# Redesign of a two-helix minibinder against the rRNA methyltransferase Nep1

The target was the ribosomal RNA small subunit methyltransferase Nep1 from the TACK group of archaea; the sequence used may be only one domain of it. Nep1 enzymes methylate a pseudouridine in small-subunit ribosomal RNA.

Target sequence: MEVNYQSKSKAMIEMIYLFIVEASLEIVPKELWRERSVINEARRRGRKPGEMLLNISKHYAALKKLGDLEKRGRPDISHLSLLTALDSPLNLMGKLRVYLHTRNGEIIHVDSEVNLPRNYERFEGLCVALLRDGHVPKEKPYLMEVVKGDLSTIVDRLRLNMLIALSAQGRTVDLPCFLRSALRTPKLGFMVGGFQRGGFSPKTASLADDTIRLSSYPLSSHVAICKILHETEEVLESGSRAS

The site was mostly helical. The target's Leu80, Leu83, Pro89, Leu92, Met93, Val223, Cys226 and Leu236 offered greasy surface. Around them lay acidic Asp87, Glu233, Glu234 and Glu237, and basic Lys95, Arg118 and Arg241.

The binder was a 71-residue minibinder that met this site with two helices.

Starting design: MRRLRRLSSSSRRYYASELYLNSLIRSLNDSDDDDDDDDGDALRREIDEAYDITREAQREHLARLRRAFFS

A model of the two together, with the target as the first chain:
Amino acid sequence: MEVNYQSKSKAMIEMIYLFIVEASLEIVPKELWRERSVINEARRRGRKPGEMLLNISKHYAALKKLGDLEKRGRPDISHLSLLTALDSPLNLMGKLRVYLHTRNGEIIHVDSEVNLPRNYERFEGLCVALLRDGHVPKEKPYLMEVVKGDLSTIVDRLRLNMLIALSAQGRTVDLPCFLRSALRTPKLGFMVGGFQRGGFSPKTASLADDTIRLSSYPLSSHVAICKILHETEEVLESGSRAS
Amino acid sequence: MRRLRRLSSSSRRYYASELYLNSLIRSLNDSDDDDDDDDGDALRREIDEAYDITREAQREHLARLRRAFFS
Repeated sequence: MEVNYQSKSKAMIEMIYLFIVEASLEIVPKELWRERSVINEARRRGRKPGEMLLNISKHYAALKKLGDLEKRGRPDISHLSLLTALDSPLNLMGKLRVYLHTRNGEIIHVDSEVNLPRNYERFEGLCVALLRDGHVPKEKPYLMEVVKGDLSTIVDRLRLNMLIALSAQGRTVDLPCFLRSALRTPKLGFMVGGFQRGGFSPKTASLADDTIRLSSYPLSSHVAICKILHETEEVLESGSRAS
Repeated sequence: MRRLRRLSSSSRRYYASELYLNSLIRSLNDSDDDDDDDDGDALRREIDEAYDITREAQREHLARLRRAFFS
């Protein structure tokens, strides 16, 4: 019957989940392989079109034919977002789980111990192998793996107590106060966009229990990740002292 | 005074350093690759220094966070 009243002063969080959603990360689509900008880059680099990521800075003319420039051709956003998450102290403690959800619907589990290249071209090669083979490295154990199911299925399987979307369209909150409440549950998720402009699709947005804004200014994805992880770690650190 | 602010938030020190490092990485990835550019070499040296600073801040914050989380 006796509850441990000393433990009431501590956060009850056990695991934090970060979803980088609708990410602008894809291999150059086959329909663009004959485009001049794609062929020129492929020849310059000694690669095939299917061995390159779609990149607006290099394939702009080809990408214009596809449309959706707000959510395509920016694999650098996923690169910086993943580096930020994987380098975080929460991740190094084993308290962060990272998922990437591409705009094409792939769900990628990113192991906390993956050594993600800071060099963009090496990151590109890693992502091409991942998207082609469904995993990296080629042999188990896999450090990045395309998992079965759509985003809603994966979110459901994790049985999160709360999933919070981070969006400029969200409501303003007292962030330390908000996080003190949210961290009283075992499994807390954050969603951040992996795209350059626009908002979450309605399907993705519907997964969130709450949508909050971190700043009166628009934040790039990796900056939003920095801010939410920093504030979370501040709350966890102060909660152990204040209680 | 400046020392006191640093001691008050190891998380802030780490994440400020990480943001700076990532801004340099973005600049390198965005630069015109005219190869032997002195600006590119200076940027790479700055990235190396920022990485070392960030790694030190990371170790310090991680140690504090582990004590808070597991004690």

Structures and binding effects alike were computed, not measured, and any of them may be mistaken. Each mutant was built on the baseline, the best design so far, and replaced it only when predicted to bind better.

## 1. Leu21→Met + Ala68→Leu

Both replacements exchanged one nonpolar side chain for another. In the baseline, binder Leu21 on helix 1 only grazed the target's Arg118, while binder Ala68 on helix 2 sat against the target's Glu237. Once the pair was introduced, the interaction between this binder and the target was predicted to weaken greatly. The mutant could not be placed reliably on the target, so no new contacts can be described. Leucine's extra bulk may have been hard to fit at position 68, but the two replacements were not separated.

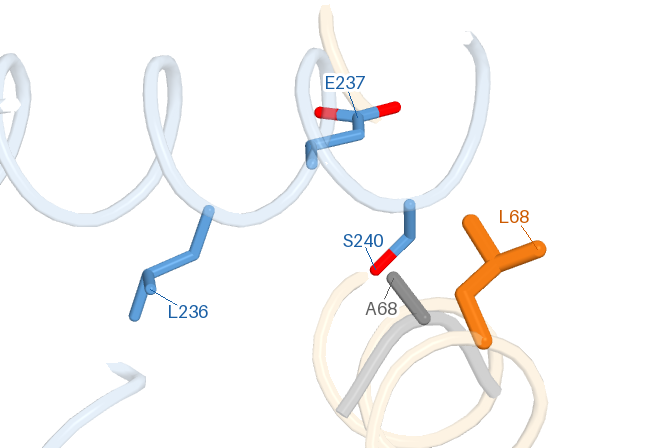
Close-up of Ala68→Leu beside target residues Leu236, Glu237 and Ser240, with the old side chain gray, the new one orange and the target's residues blue. Only one of the repeated predictions is pictured each time, with dashes for its possible hydrogen bonds; only those that persist from model to model count as bonds in the text.

## 2. Arg13→Tyr + Ser27→Ala + Leu43→Ala + Glu49→Asp

These four replacements were spread over both helices, and none of the original binder residues held a steady contact with the target. Together they likely made the mutant a much looser binder than the baseline. The model gave no trustworthy docking for it. With no contacts at these positions to lose, the interface does not explain the result, and none of the four can be singled out.

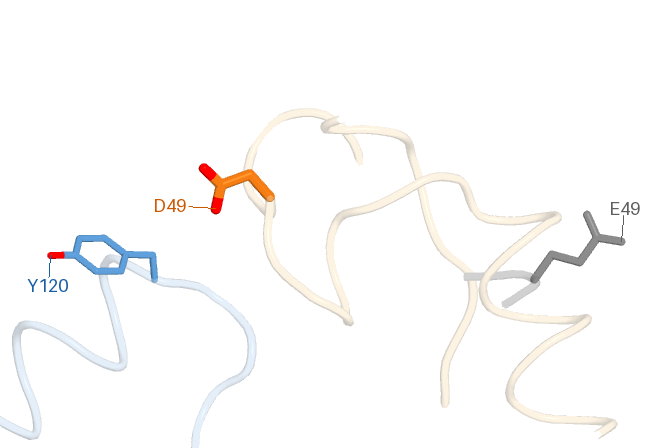
Close-up of Glu49→Asp near target residue Tyr120, with the mutant laid onto the earlier design's pose.

## 3. Leu19→Met + Leu65→Phe

Binder Leu19 on helix 1 packed against the target's Val223 and Cys226. Binder Leu65 on helix 2 lay among Pro89, Leu90, Met93 and Glu233. According to the prediction, the double replacement made the binder far worse at holding the target. Its position on the surface was left unresolved. Both new side chains were still nonpolar, so a change of shape or size is a more plausible cause than lost greasiness, though which replacement mattered is unknown.

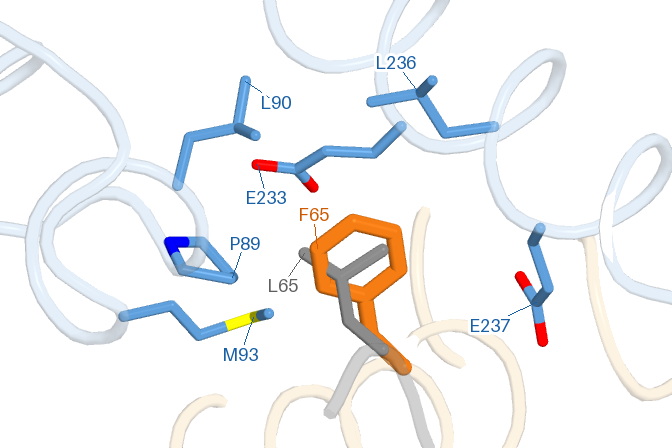
Close-up of Leu65→Phe among target residues Pro89, Leu90, Met93, Glu233, Leu236 and Glu237.

## 4. Asn22→Phe + Leu62→Ala

Binder Asn22 packed on the target's Leu80 and hydrogen-bonded to Thr84. On the other helix, binder Leu62 covered Pro89, Leu92 and Met93. With both replaced, the binder may well have bound the target less avidly, by the model's estimate. Phe22 reached Leu80, Leu83, Thr84 and His222, but Ala62 made only slight contact with Pro89, and binder Ile25 lost its packing on Arg118. The small alanine probably left greasy target surface uncovered, which the wider contacts of Phe22 did not offset.

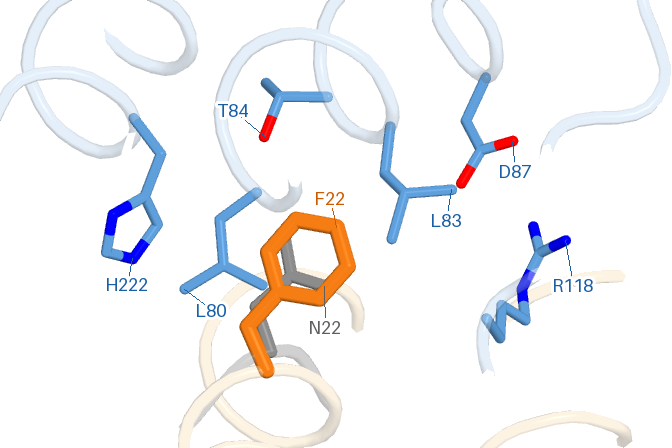
Close-up of Asn22→Phe near target residues Leu80, Leu83, Thr84, Asp87, Arg118 and His222.

## 5. Arg6→Gly + Glu18→Ile

Binder Arg6, in the loop before helix 1, had no steady contact. Binder Glu18, on helix 1, placed its negative charge close to the target's equally negative Asp87. Once both were replaced, the interaction between this binder and the target was predicted to strengthen, and this mutant became the baseline. Ile18 touched Thr84 and Cys226 lightly. Elsewhere, binder Asn22 gained a hydrogen bond to His222 and binder Asp33 a salt bridge with Lys58, while binder Arg66 lost its hydrogen bond to the backbone of Leu92. Relief of the repulsion at Asp87 is a likely contributor, though Arg6→Gly came with it.

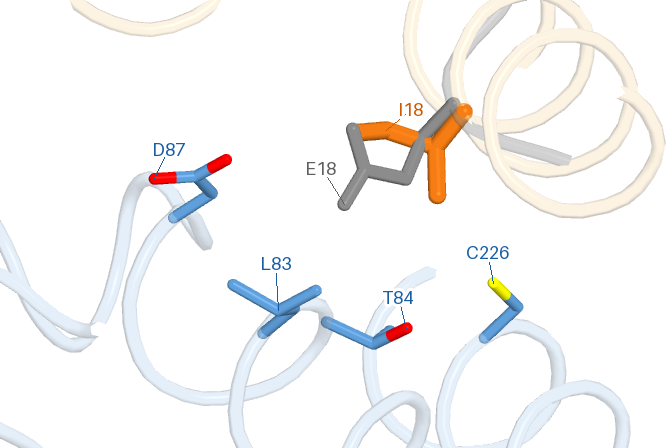
Close-up of Glu18→Ile near target residues Leu83, Thr84, Asp87 and Cys226.

## 6. Leu19→Tyr + Arg66→Tyr

Binder Leu19 still packed on the target's Val223 and Cys226, and binder Arg66 lay along Met93. The two tyrosines likely made this mutant a much looser binder than the baseline. No dependable arrangement at the interface emerged. Tyrosine is larger than leucine and carries a polar hydroxyl, so it may have suited the small nonpolar patch at Val223 and Cys226 poorly, but Arg66→Tyr could equally have been responsible.

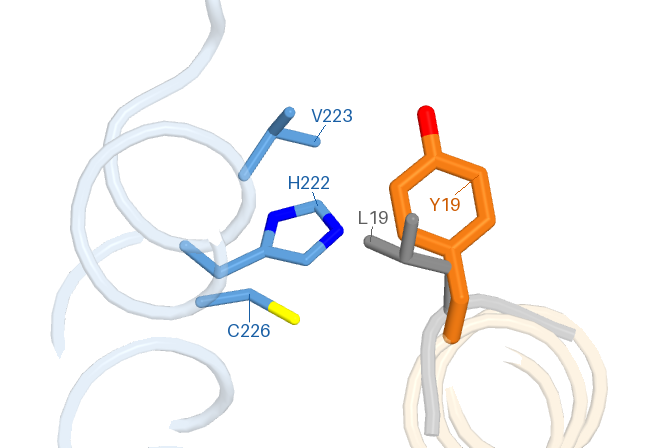
Close-up of Leu19→Tyr near target residues His222, Val223 and Cys226.

## 7. Tyr15→Gln + Asn22→Leu + Leu65→Phe + Phe70→Lys

Binder Tyr15 packed on the target's Cys226, Leu229, His230 and Glu233, with a hydrogen bond to Glu233. Binder Asn22 packed on Leu80 and His222 and hydrogen-bonded to Thr84 and His222. Binder Leu65 packed on Pro89, Met93 and Glu233, and binder Phe70 had no steady contact. According to the prediction, this set made the binder far worse at holding the target. The mutant's pose was too uncertain to read. Glutamine lacks the aromatic ring that Tyr15 had spread over several residues, one possible cause among four replacements.

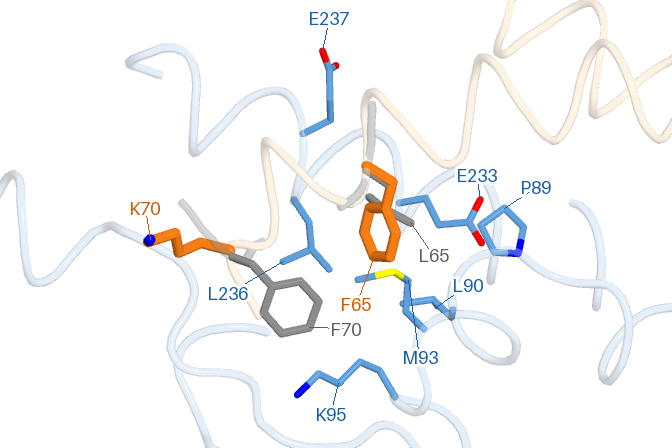
Close-up of Leu65→Phe and Phe70→Lys near target residues Pro89, Leu90, Met93, Lys95, Glu233, Leu236 and Glu237.

## 8. Arg64→Ser + Phe69→Leu

Both positions lie on helix 2. Binder Arg64 lightly touched the target's Glu237, and binder Phe69 packed on Met93, Lys95 and Leu236. With these replacements, the binder may well have bound the target far less avidly, according to the model. Ser64 formed a hydrogen bond to Glu237, and Leu69 kept Met93 and Leu236 but gave up Lys95. Loss of a positive charge near Glu237 might have contributed, yet these modest contact changes do not account for so large a drop.

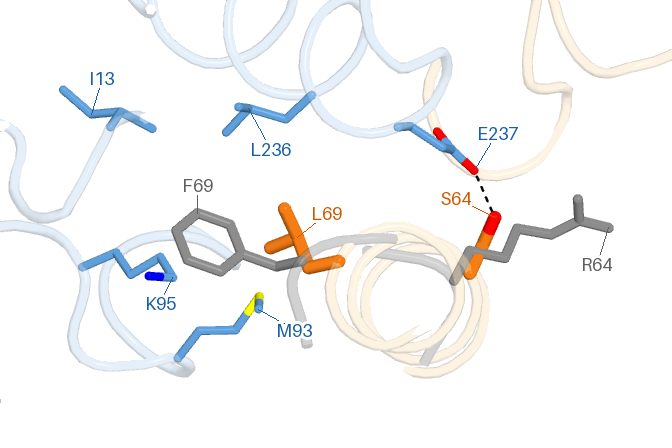
Close-up of Phe69→Leu and Arg64→Ser near target residues Ile13, Met93, Lys95, Leu236 and Glu237.

## 9. Ser10→Asp + Ala68→Glu

Binder Ser10, on helix 1, brushed the target's Glu237, and binder Ala68, on helix 2, packed on the same residue. Both replacements brought in a negative charge. Once they were introduced, the interaction between this binder and the target was predicted to weaken greatly. The mutant had no well-defined seat on the target. Repulsion from Glu237 is a reasonable explanation, since both new side chains share its charge, but their separate effects are unknown.

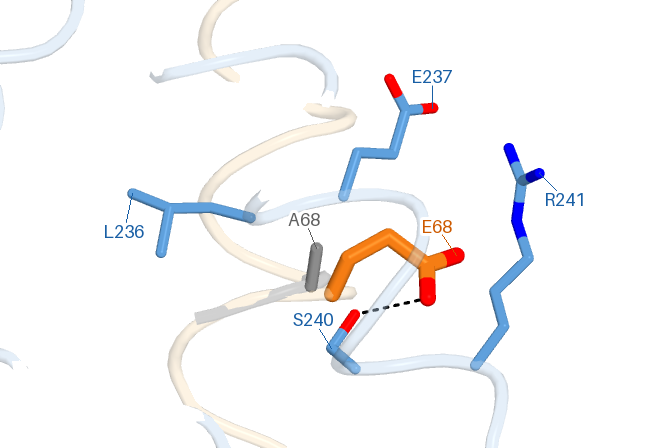
Close-up of Ala68→Glu near target residues Leu236, Glu237, Ser240 and Arg241.

## 10. Asn22→Ser + Leu65→Phe

Binder Asn22 packed on the target's Leu80 and His222 and hydrogen-bonded to Thr84 and His222. Binder Leu65 again faced Pro89, Met93 and Glu233. The pair likely made this mutant a much looser binder than the baseline. Its docking remained unsettled, leaving no new contacts to compare. Serine is shorter than asparagine and may have reached less of the target, but Phe65 was present too, so the cause stays open.

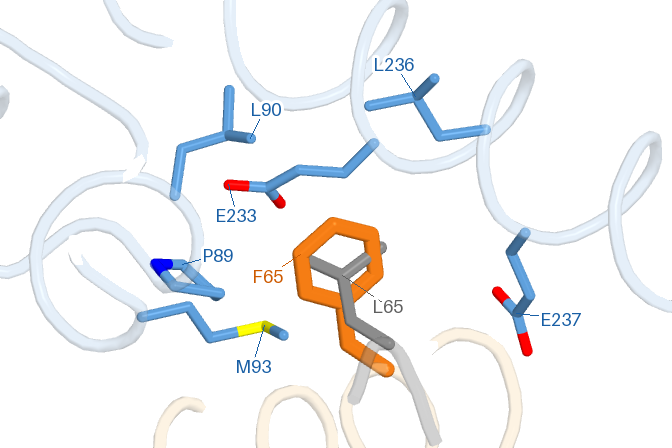
Close-up of Leu65→Phe near target residues Pro89, Leu90, Met93, Glu233, Leu236 and Glu237.

## 11. Ser11→Ala + Phe69→Val

Binder Ser11, on helix 1, hydrogen-bonded to the target's His230 and packed on Glu234. Binder Phe69 covered Met93, Lys95 and Leu236. According to the prediction, replacing both made the binder far worse at holding the target. The model found no placement it could support. Alanine cannot replace the side-chain hydrogen bond of Ser11, and valine is much smaller than phenylalanine; either loss could have contributed.

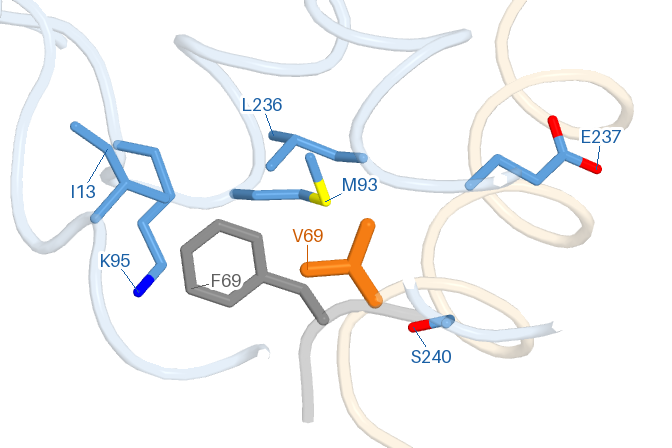
Close-up of Phe69→Val near target residues Ile13, Met93, Lys95, Leu236, Glu237 and Ser240.

## 12. Ile25→Val + Arg26→Ile

These neighbors sit on helix 1. Binder Ile25 packed on the target's Leu80, while binder Arg26 lay near Arg74, a residue of like charge. With both replaced, the binder may well have bound the target less avidly, in the model's view. Val25 kept its packing on Leu80, and Ile26 joined it there. A close approach between binder Asp33 and the target's Glu121, both negative, also disappeared. These changes look neutral or favorable, so the contacts do not explain the decline.

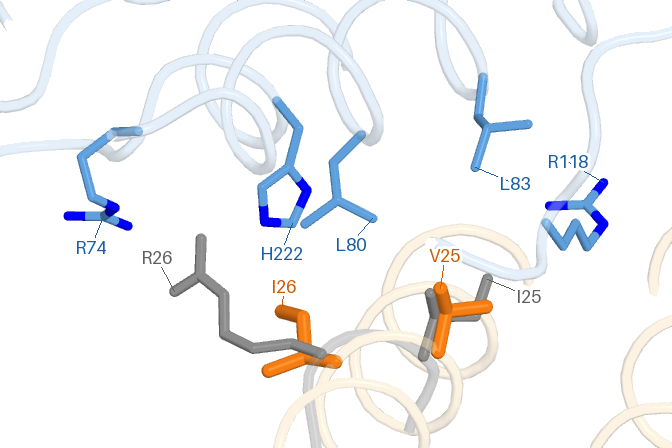
Close-up of Ile25→Val and Arg26→Ile near target residues Arg74, Leu80, Leu83, Arg118 and His222.

## 13. Ser9→Tyr + Leu62→Trp

Binder Ser9, near the start of helix 1, hydrogen-bonded to the target's Glu234. Binder Leu62, on helix 2, packed on Pro89, Leu92 and Met93. Once both gave way to large aromatic residues, the interaction between this binder and the target was predicted to weaken greatly. No convincing bound arrangement was obtained. Excess bulk is a plausible reason, although the two positions cannot be told apart.

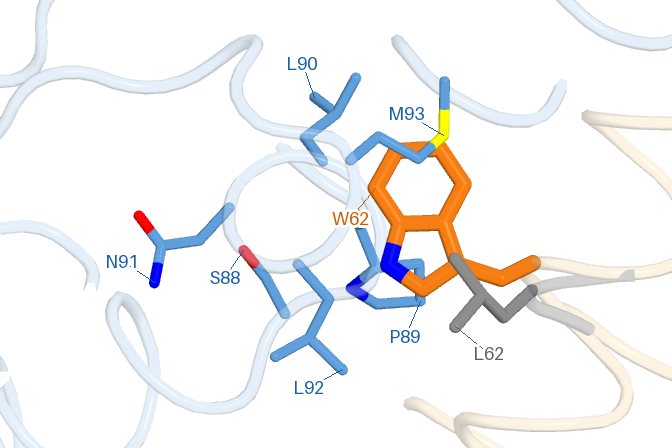
Close-up of Leu62→Trp near target residues Ser88, Pro89, Leu90, Asn91, Leu92 and Met93, with the mutant laid onto the earlier design's pose.

## 14. Tyr14→Phe + Asp39→Arg

Binder Tyr14, on helix 1, hydrogen-bonded to the backbone of the target's Asp87 and packed on Pro89. Binder Asp39, on helix 2, had no steady contact. The pair likely made this mutant a tighter binder than the baseline, and it became the new one. Phe14 gave up the hydrogen bond but packed on Asp87, Ser88 and Pro89, while binder Ile18 now packed on Thr84. Arg39 still touched nothing steadily. The broader nonpolar packing of Phe14 may have outweighed the lost hydrogen bond, but a contribution from Arg39 cannot be excluded.

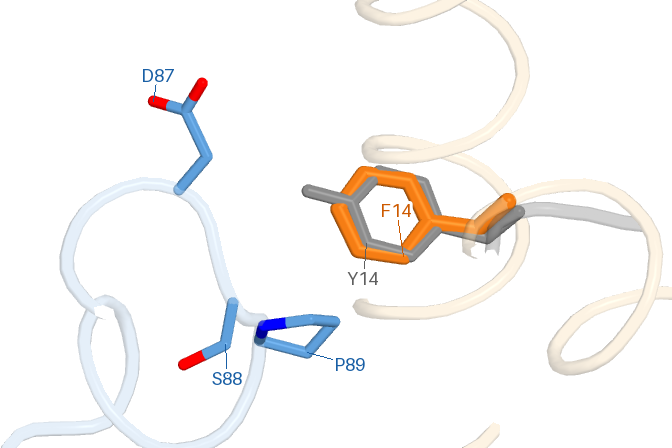
Close-up of Tyr14→Phe near target residues Asp87, Ser88 and Pro89.

## 15. Asn22→Leu + Asp32→Lys + Tyr51→Asp + Phe69→Leu

Binder Asn22 packed on the target's Leu80 and His222 and hydrogen-bonded to Thr84. Binder Asp32 had no steady contact, binder Tyr51 packed on Arg118, and binder Phe69 lay on Met93, Lys95 and Leu236. According to the prediction, this set made the binder better at holding the target, and it became the baseline. Leu22 packed on Leu80, Leu83 and Thr84, Asp51 formed a salt bridge with Arg118, and Leu69 kept Met93 and Leu236. Binder Asn29 gained a hydrogen bond to the backbone of Arg118 and packing on Asn119. Binder Ile18 moved from Thr84 and Cys226 to Asp87, and binder Ile25 left Leu80. The opposite charges of Asp51 and Arg118 offer one likely reason, though the four effects were not separated.

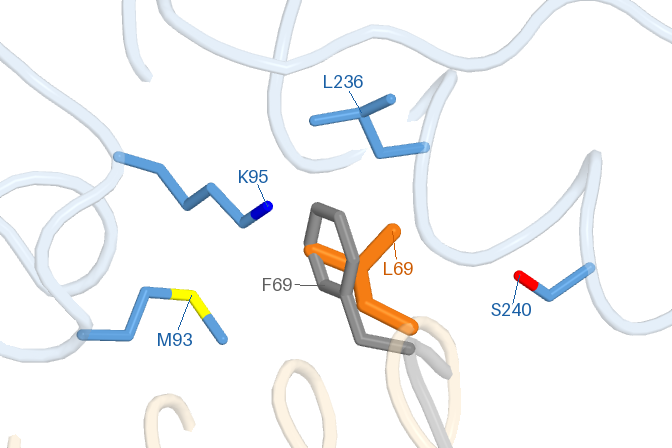
Close-up of Phe69→Leu near target residues Met93, Lys95, Leu236 and Ser240.

## 16. Ser11→Phe + Leu62→Ile

Binder Ser11 hydrogen-bonded to the target's His230 and packed on Glu234, and binder Leu62 covered Pro89, Leu92 and Met93. With these replacements, the binder may well have bound the target far less avidly, as modelled. Ile62 kept all three of its partners. Phe11 packed on Glu233, Glu234 and Glu237 without the hydrogen bond, and binder Asn29 lost its contacts with Arg118 and Asn119 and its hydrogen bond to the backbone of Tyr120. A greasy ring among acidic side chains is a likely poor match.

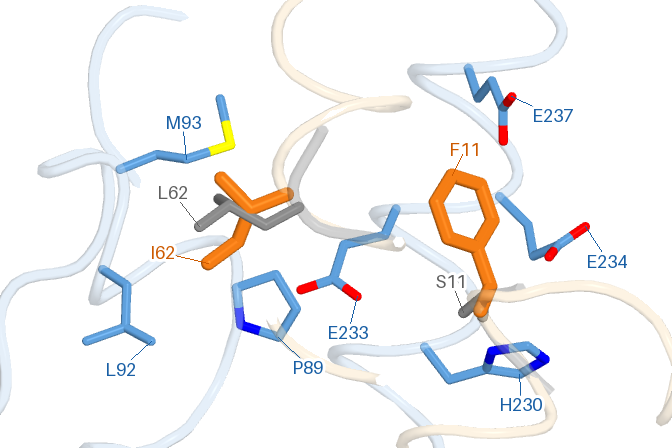
Close-up of Ser11→Phe and Leu62→Ile near target residues Pro89, Leu92, Met93, His230, Glu233, Glu234 and Glu237.

## 17. Arg3→Glu + Ser11→Asn + Phe14→Asn + Arg64→Gln

Binder Arg3 had no steady contact. Binder Ser11 held the target's His230 and Glu234, and binder Phe14 packed on Asp87, Ser88 and Pro89. Binder Arg64 formed a salt bridge with Glu237, close to like-charged Arg241. Once all four were replaced, the interaction between this binder and the target was predicted to weaken greatly. The resulting pose could not be trusted. Uncharged Gln64 cannot form the salt bridge, and polar Asn14 is a poor substitute for an aromatic ring, but the blame cannot be divided.

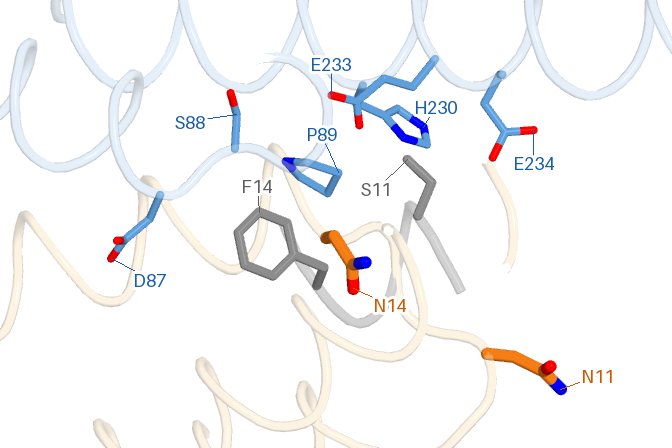
Close-up of Phe14→Asn and Ser11→Asn near target residues Asp87, Ser88, Pro89, His230, Glu233 and Glu234, with the mutant laid onto the earlier design's pose.

## 18. Ser11→Arg + Phe14→Met + Leu21→Lys + Leu65→Ile

Binder Ser11 and Phe14 held the same partners as before, binder Leu21 grazed the target's Arg118, and binder Leu65 packed on Pro89, Met93 and Glu233. The set likely made this mutant a much looser binder than the baseline. Arg11 kept the hydrogen bond to His230 and added salt bridges with Glu234 and Glu237; Lys21 formed one with Asp87, but near Arg118. Met14 kept only Pro89, and Ile65 barely met Met93 and Glu237. The whole binder shifted, and binder Asn29 lost its hydrogen bond to the backbone of Arg118. Weaker nonpolar packing may have outweighed the new charge pairs.

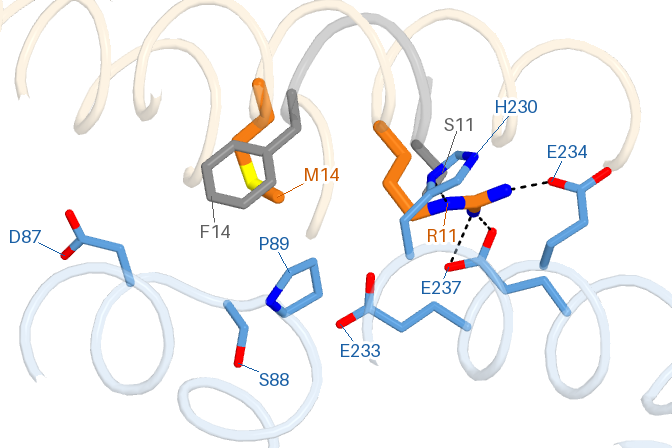
Close-up of Ser11→Arg and Phe14→Met near target residues Asp87, Ser88, Pro89, His230, Glu233, Glu234 and Glu237.

## Overall best design

The mutant from section 15 remained the best, and was predicted to bind far better than the starting design. It carried Arg6→Gly, Tyr14→Phe, Glu18→Ile, Asn22→Leu, Asp32→Lys, Asp39→Arg, Tyr51→Asp and Phe69→Leu.

Final design: MRRLRGLSSSSRRFYASILYLLSLIRSLNDSKDDDDDDRGDALRREIDEADDITREAQREHLARLRRALFS

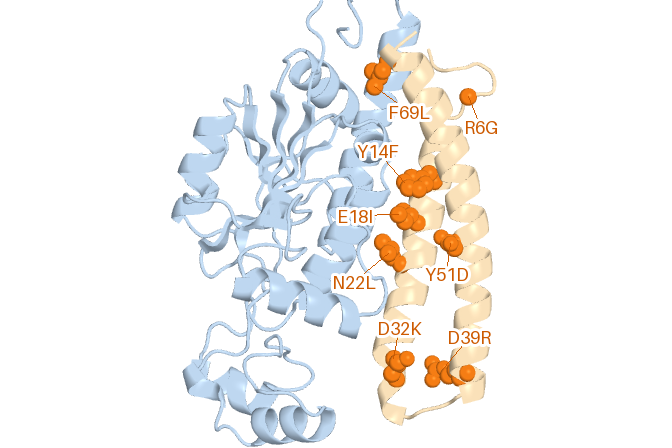
The whole final complex, with the target pale blue, the binder pale orange and the side chains that differ from the start shown as orange spheres.

## What this target wants from a binder

The predictions favored a nonpolar core flanked by well-placed polar and charged groups. On binder helix 1, Phe14 packed at Asp87 to Pro89, Leu19 at Val223 and Cys226, and Leu22 at Leu80, Leu83 and Thr84. On helix 2, Leu62, Leu65 and Leu69 covered the surface around Pro89, Met93 and Leu236. Leucine was the safest choice at 19, 62 and 65: every alternative tried there came in a weaker mutant, always with other replacements. Positions 22 and 69 are less certain, because leucine at each appeared in both a weaker and a stronger set.

At the rim, Ser11 suited His230 and Glu234, and alanine, phenylalanine, asparagine and arginine all accompanied large predicted losses. Tyr15 joined an aromatic ring to a hydrogen bond with Glu233. Charge is best matched to the target: Asp51 faced Arg118, Arg55 faced Asp87 and Arg64 faced Glu237.

The predictions advise against negative charge near Asp87 or Glu237, and against added bulk at position 68, where small Ala68 fitted beside Glu237. New contacts alone were no guarantee, since the mutant with Arg11 gained salt bridges and was still predicted to bind much more weakly. Because replacements were always tested together, these preferences remain provisional until single changes are tried.